# Side-chain swaps in a minibinder for a Pseudoclavibacter sigma-70 region 2 protein

## The starting design

The starting design is an 80-residue, four-helix minibinder set against a mostly helical surface of its target, an RNA polymerase sigma-70 region 2 domain-containing protein from an unclassified Pseudoclavibacter. Every structure and binding outcome here is computed, not measured.

Target sequence: MHVELWPGARRRAMSTVVAERPRADGGSESGDERLDADLVLVGSGDRAALSRLYDALSPTMFALALRLLNREDRAQEATTHAWLTIWQCAPRLPQGRARQTILAATVRSVSKLAEVE

Starting binder sequence: MKVTKEDLKRLFKNYANSGDYKDYRDLFLQIYADISGNITPEELREEFESMSEEEKIEFFEDFLEWLLEHIKVFDELEEQ

Co-folded model of the target and the binder:
């Protein structure tokens, strides 16, 4: 089995810049570590953890959905669908990378909604 | 119905009103930055603009594959 790769020097430089830049929240990786922990708790049925994830990520999810759908009502529908999906799937989701997982779920919901039209 | 790579490409194309990867640049970079959580779109743009056109296409395709892999987790879970 092979893996054909991106030109490593340029990809490595991009990866290095991303890894070395300060986070926008002004802190450490503890912000994303909090999200990771909260997603595990959501999988156990913890509604307070769900509320914390919602507060942290819903503005980003909505903005992402709005950029892709260009309609506020559709962006809200996609965001709502994504949260339902997260609530239902959380017990079985891989641990770690909650931001990536939740925002990927948002893109998935956007894609499904765009197909219906 | 499962999300495909072509479905994702269509989302970016519709926003940019074009079928060229160059037209998706600002949307793609913003979404990449939001998902990453550790780079601003402006910082990412500088690195992206230094790439050759072939490297830009490969970078975008790699992102779509990464995104599709994460999306497929949900498709699989909903089928159970």
């Amino acid at each position: 089995m092979h893996v054909e790769l991106w030109p490593g020097a340029r990809r490595r430089a991009m990866s290095t810049v991303v890894a070395e830049r300060p986070r926008a929240d002004g802190g450490s990786e503890s912000g994303d570590e909090r999200l990771d922990a909260d997603l595990v708790l959501v999988g156990s049925g913890d509604r307070a953890a769900l509320s914390r994830l919602y507060d942290a990520l819903s503005p980003t999810m909505f903005a992402l959905a709005l950029r892709l759908l260009n309609r506020e009502d559709r962006a809200q529908e996609a965001t709502t669908h994504a949260w339902l999906t997260i609530w239902q799937c959380a017990p079985r989701l891989p641990q770690g990378r909650a931001r990536q997982t939740i925002l990927a779920a948002t893109v998935r919901s956007v894609s499904k909604l765009a197909e219906v039209e | 119905m499962k999300v495909t790579k072509e479905d994702l490409k269509r989302l970016f194309k519709n926003y940019a009103n074009s079928g060229d990867y160059k037209d998706y640049r600002d949307l793609f970079l913003q979404i990449y930055a939001d998902i990453s959580g550790n780079i601003t779109p402006e910082e990412l743009r500088e690195e992206f603009e230094s790439m050759s056109e072939e490297e830009k296409i490969e970078f975008f395709e790699d992102f779509l594959e990464w995104l599709l892999e994460h999306i497929k987790v949900f498709d699989e879970l909903e089928e159970q």

Binder helix 1 reaches target V110 and S111, and helix 2 crosses target L64, R67 and L68. Helix 3 meets the target's N-terminal stretch. Helix 4 runs along target Q100 to R108, placing binder F74 among target T85, I86, C89, L93, T101, A105 and R108.

Each design adds swaps to the template, the best design so far.

## Design 1: D7E/E43N/F74M

Binder D7 lies near the like charge of target E115, E43 pairs with target R21, and F74 fills its pocket. Predicted binding goes down, so the swaps are dropped.

E7 keeps the charge mismatch, N43 loses the salt bridge, and M74 no longer reaches target I86, C89, L93 or T101 in the shifted pose. Either loss could be responsible.

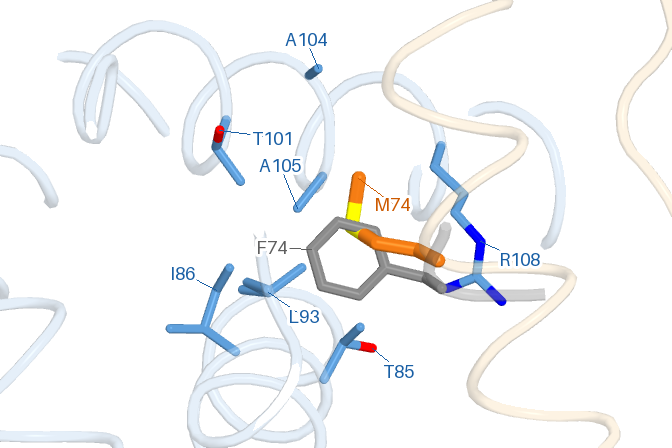
F74M among target residues including T85, A105 and R108, with the old side chain gray, the new one orange and the target blue. Here and below, any dashes link polar atoms that lie close in one sampled model; some don't hold up in repeat predictions, and the text doesn't count them.

## Design 2: Y15R/D34Q/L77A

Binder Y15 rests on target R67, D34 on target T60, and L77 on target C89 and R92. Our calculations indicate that the swaps are neutral toward complex formation, and the template stays.

R15 hydrogen-bonds to the backbone of target R67, and Q34 still touches T60. A77 keeps a backbone hydrogen bond to target R92 but stops packing against it. Small gains and losses may cancel.

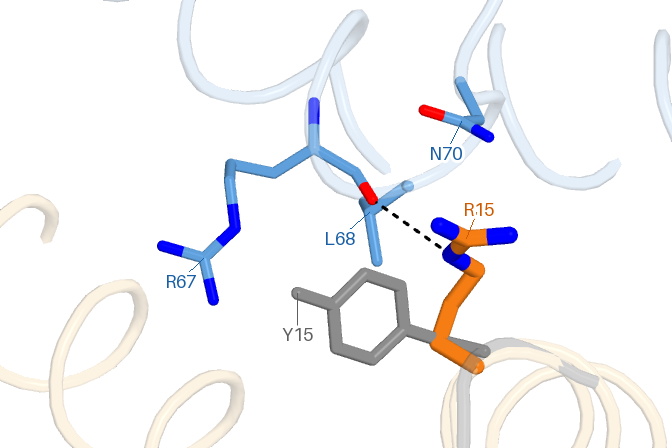
Y15R beside target R67, L68 and N70.

## Design 3: L11V/E47F/L77W

Binder L11 touches target V110 and S111, E47 touches target M14 and V17, and L77 meets target C89 and R92. Relative to the template, this design is predicted to bind about the same and is set aside.

V11 keeps its partners and adds target L68, F47 trades target M14 for R12, and W77 adds target Q88 but loses the backbone hydrogen bond. The contacts seem redistributed without net benefit.

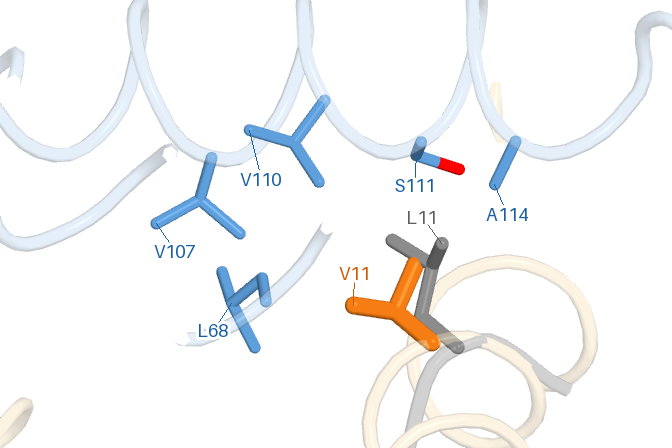
L11V near target L68, V110 and S111.

## Design 4: F59V/L77Y/Q80R

Binder F59 lies on target M14, L77 sits against target C89 and R92, and Q80 grazes that arginine. The variant shows reduced binding in the model and is dropped.

V59 moves to target W6, Y77 loses the backbone hydrogen bond, and R80 finds no lasting partner. Y77 behaves much like the tolerated W77, which casts some suspicion on the other swaps.

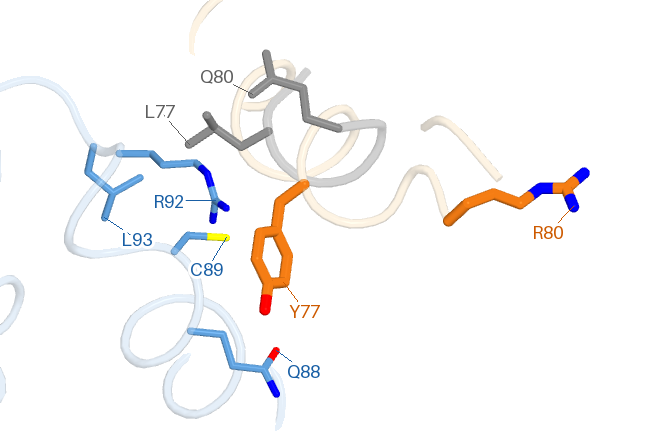
L77Y and Q80R with target Q88, C89, R92 and L93.

## Design 5: D7S/N38H/F74I

Binder D7 faces target E115, N38 skims target V18, R21 and R23, and F74 occupies its pocket. Predicted binding stays about level, and the template is unchanged.

I74 retains only target A105 and R108. S7 removes the like-charge pairing and H38 hydrogen-bonds to target D32, which may offset the emptier pocket.

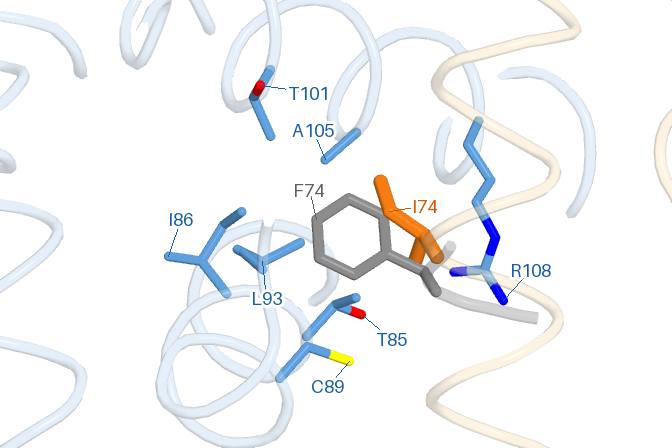
F74I among target residues including I86, L93, A105 and R108.

## Design 6: S36Y/H70F/L77A

Binder S36 only brushes target V18, D32, R99 and Q100, as H70 does target R97, T101 and A104. L77 contacts target C89 and R92. Our calculations indicate that these swaps favor complex formation, and this design becomes the template.

Y36 rests on target L5 and makes a backbone hydrogen bond to Q100. F70 lies against target V3, R97, Q100 and A104. The larger rings plausibly fill loosely occupied space, though neither is tested alone. A77 preserves the backbone bond to target R92.

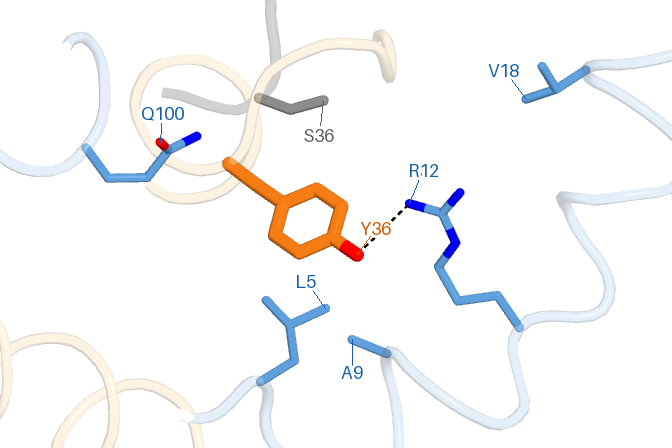
S36Y with target L5, V18 and Q100.

## Design 7: Y15R/Q30W/D34Q

In the new template, binder Y15 touches target L68 and Q30 touches target R67. D34 meets target T60 and makes a backbone hydrogen bond to R99. Relative to the template, this design is predicted to bind better, and all its swaps are carried forward.

The pose shifts. W30 spreads across target A63, L64 and R67, R15 bonds to the backbone of target R67, and Q34 keeps only target T60. Y15R and D34Q were part of a neutral design earlier, so the broad indole is the likeliest contributor, although the background differs.

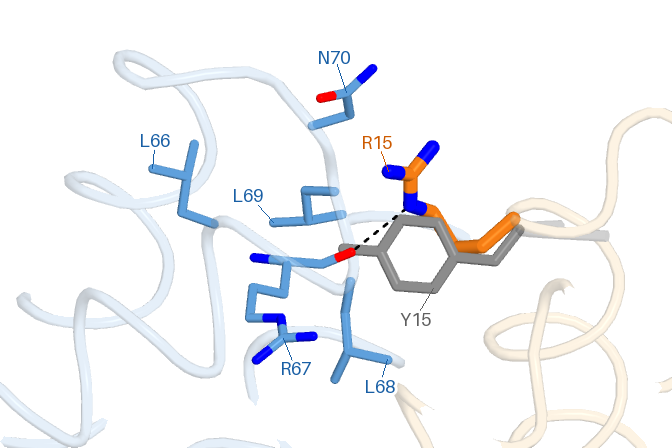
Y15R alongside target L66 through N70.

## Design 8: R15Q/I31R/W66M

Binder R15 bonds to the backbone of target R67, I31 sits on target L64 and L68, and W66 covers target Q100. The variant shows sharply reduced predicted binding and is dropped.

Q15 keeps the hydrogen bond, while M66 moves to target M14 as the pose shifts. R31 brings positive charge beside target R67, and binder W30 loses its whole patch. Repulsion within a hydrophobic contact is a plausible cause.

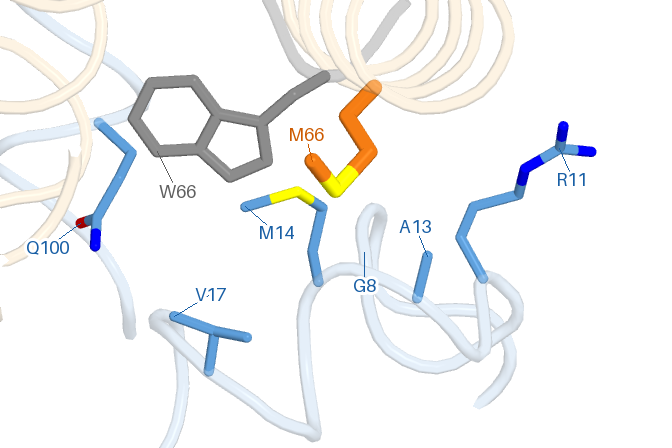
W66M with target M14, V17 and Q100.

## Design 9: F12L/N38D/V73A

Binder F12 has no stable partner, N38 grazes target E29, and V73 touches target P94. Computed binding stays roughly put, as does the template.

The pose moves, with L12 just reaching target L68, D38 nearing the like charge of target D32, and A73 still on target P94. These positions appear peripheral.

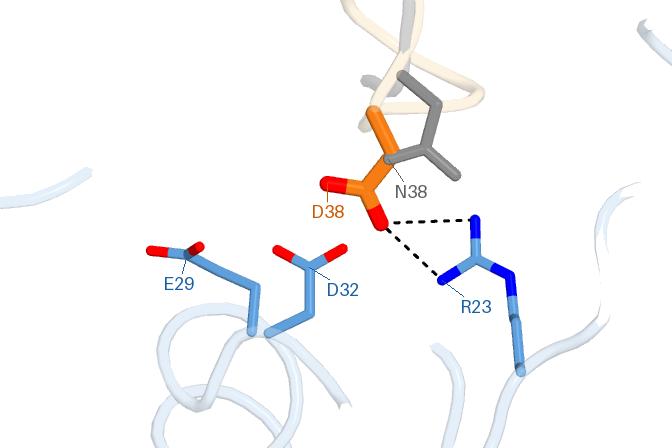
N38D near target R23, E29 and D32.

## Design 10: I31V/P41L/V73A

Binder I31 contacts target L64 and L68, P41 makes no lasting contact, and V73 meets target P94. Our calculations indicate little effect on complex formation, so the template stands.

V31 keeps target L64, while binder F12 and L27 pick up target L68. L41 stays unengaged and A73 holds its contact. Neighbors seem able to cover for a smaller hydrophobic residue at binder position 31.

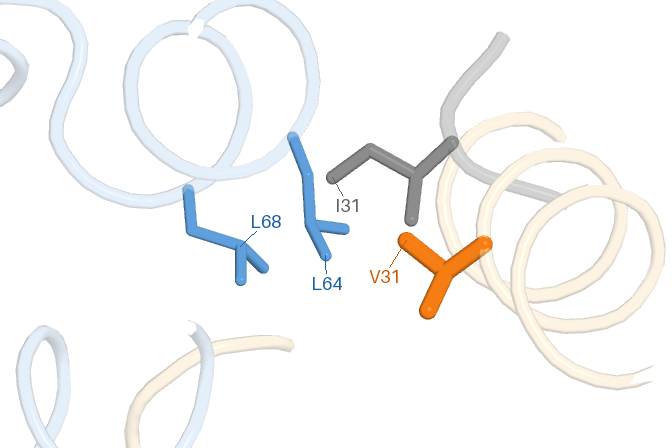
I31V against target L64 and L68.

## Design 11: D7S/E47K/F74I

Binder D7 lies against target E115, E47 touches target W6, and F74 fills its pocket. Relative to the template, this design is expected to bind about equally and is not adopted.

In a shifted pose, S7 hydrogen-bonds to target S111, K47 disengages, and I74 reaches only target T101, A104, A105 and R108. Binder E65 gains a salt bridge to target R11. D7S again accompanies F74I, so charge relief could be masking a packing cost.

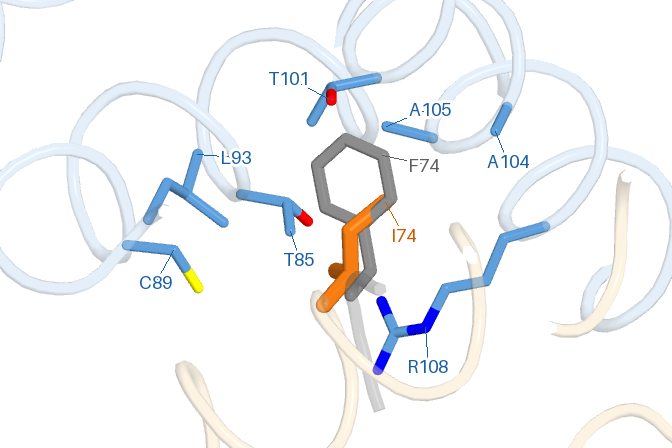
F74I with target residues including T101, A104, A105 and R108.

## Design 12: M1D/I35N/F74N

Binder M1 makes a backbone hydrogen bond to target K112, I35 rests on target Q100 and L103, and F74 sits in its pocket. The variant shows reduced binding in the model and is dropped.

D1 loses its bond, and N35 stops packing on target Q100. N74 bonds to the backbone of target T101 but leaves I86, C89 and L93 behind. Small polar groups are probably poor substitutes on these largely nonpolar surfaces.

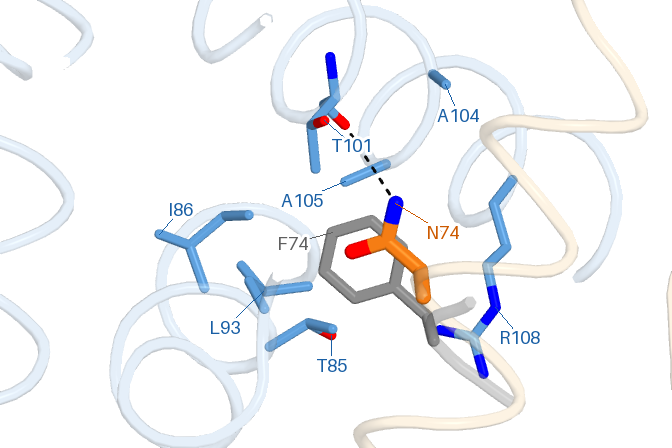
F74N near target T101, A105 and R108.

## Design 13: L11Y/S50V/D62I

Binder L11 fits among target L68, V110 and S111, S50 has no regular partner, and D62 skims target R10. Predicted binding goes down steeply, and the template stays.

V50 and I62 make little or no contact. Y11 hydrogen-bonds to the backbones of target L68 and L69, but the pose shifts, separating binder Q34 from target T60 and binder L67 from target V107. The ring may be too bulky for this niche.

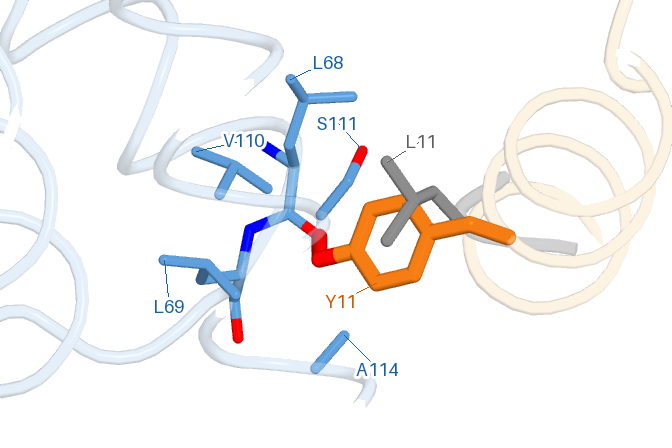
L11Y among target L68, L69, V110, S111 and A114.

## Design 14: D7Y/L27I/Q34Y

Binder D7, L27 and Q34 touch target E115, R67 and T60, respectively. Our calculations indicate that the swaps strongly disfavor complex formation, and none is kept.

Y7 bonds to the backbones of target S111 and A114, and Y34 makes a backbone bond to target R99. However, the pose shifts, I27 leaves target R67, and binder R10 loses its salt bridge to target E115. The added bulk may displace more useful contacts than it creates.

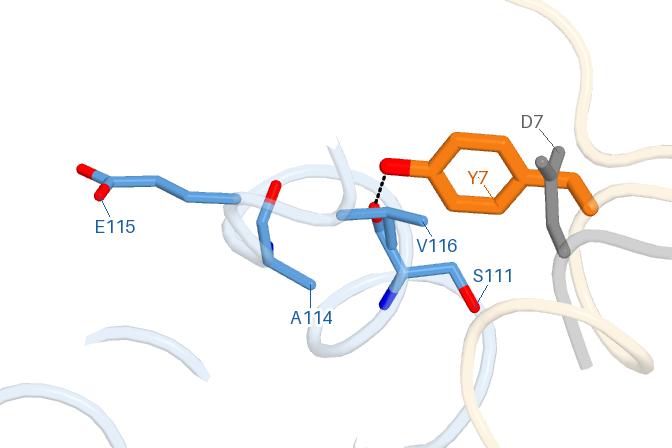
D7Y beside target S111, A114, E115 and V116.

## Design 15: L44M/E47Y/F70N

Binder L44 and E47 both touch target W6, and F70 covers target R97, Q100 and A104. Relative to the template, this design is predicted to bind worse and is dropped.

M44 and Y47 move onto target M14 in a shifted pose. N70 hardly reaches the target, and binder Y36 loses its backbone bond to target Q100. The new N-terminal contacts apparently fail to repay these losses.

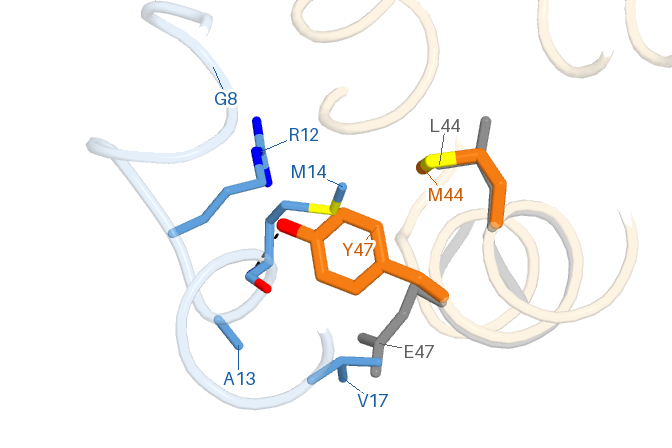
E47Y and L44M near target A13, M14 and V17, with the old binder laid onto the new pose.

## Design 16: I39A/E47T/F70N

Binder I39 has no stable contact, E47 meets target W6, and F70 lies on target R97, Q100 and A104. The variant shows reduced predicted binding, so the template stands.

A39 remains unengaged and T47 touches target L5. Again the pose shifts, N70 makes only glancing contact, and binder Y36 loses its bond. The repetition points toward F70N without isolating it.

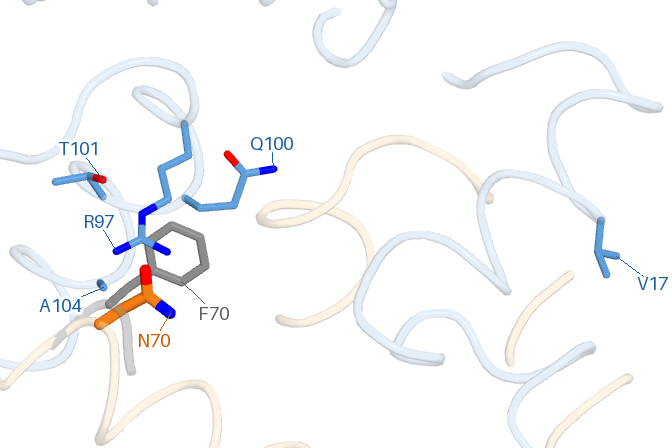
F70N with target R97, Q100, T101 and A104.

## Design 17: I31V/W66D/F70N

Binder I31 touches target L64 and L68, while W66 and F70 share target Q100, with F70 also on R97 and A104. Predicted binding stays about level, and the swaps are not adopted.

The pose shifts, V31 keeps only target L64, N70 is again loose, and binder I35 and Y36 lose their backbone bonds to target Q100. D66, however, forms a salt bridge with target R97, which may compensate for the missing ring.

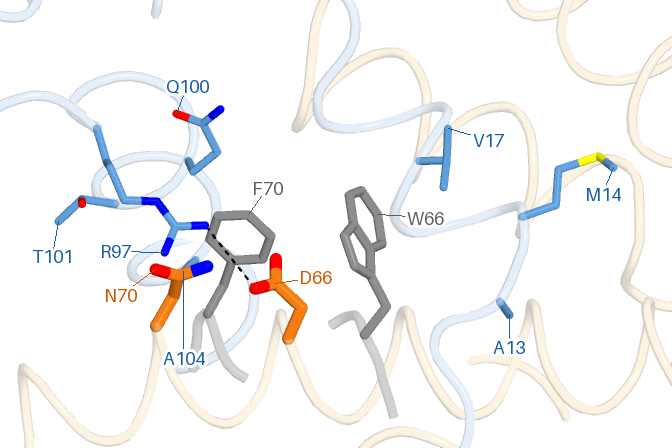
F70N and W66D near target R97, Q100 and A104.

## The final template: Y15R/Q30W/D34Q/S36Y/H70F/L77A

Design 7, which includes the swaps of design 6, is the best overall. It is predicted to bind better than the start, and its interface is modelled with confidence.

Final binder sequence: MKVTKEDLKRLFKNRANSGDYKDYRDLFLWIYAQIYGNITPEELREEFESMSEEEKIEFFEDFLEWLLEFIKVFDEAEEQ

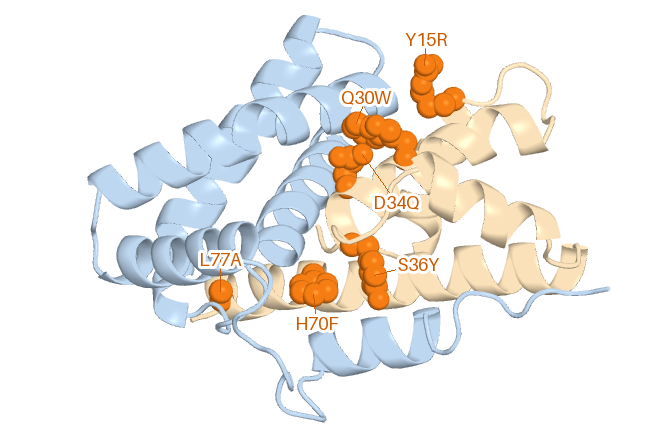
The final complex, with the target pale blue, the binder pale orange and side chains that differ from the start as orange spheres.

## What this target wants from a binder

Because swaps come in groups, single-position preferences are inferences. On binder helix 4, the predictions favor F70 across target R97, Q100 and A104, and F74 in the pocket lined by target I86, C89 and L93. Binder D75 and E78 supply acidic partners for target R108, and alanine suffices at binder position 77.

On binder helix 2, they favor a broad aromatic at 30 and an aliphatic residue at 31 over target L64, with I35 and Y36 making backbone bonds to target Q100. On helix 1, leucine or valine suits position 11, and R15 reaches the backbone of target R67.

The predictions most strongly disfavor designs with arginine at binder position 31, tyrosine at 11, or tyrosines at 7 and 34, even when new hydrogen bonds form. Designs that replace F70 or F74 at best break even, and only alongside a possible compensation such as a new salt bridge or the removal of a like charge.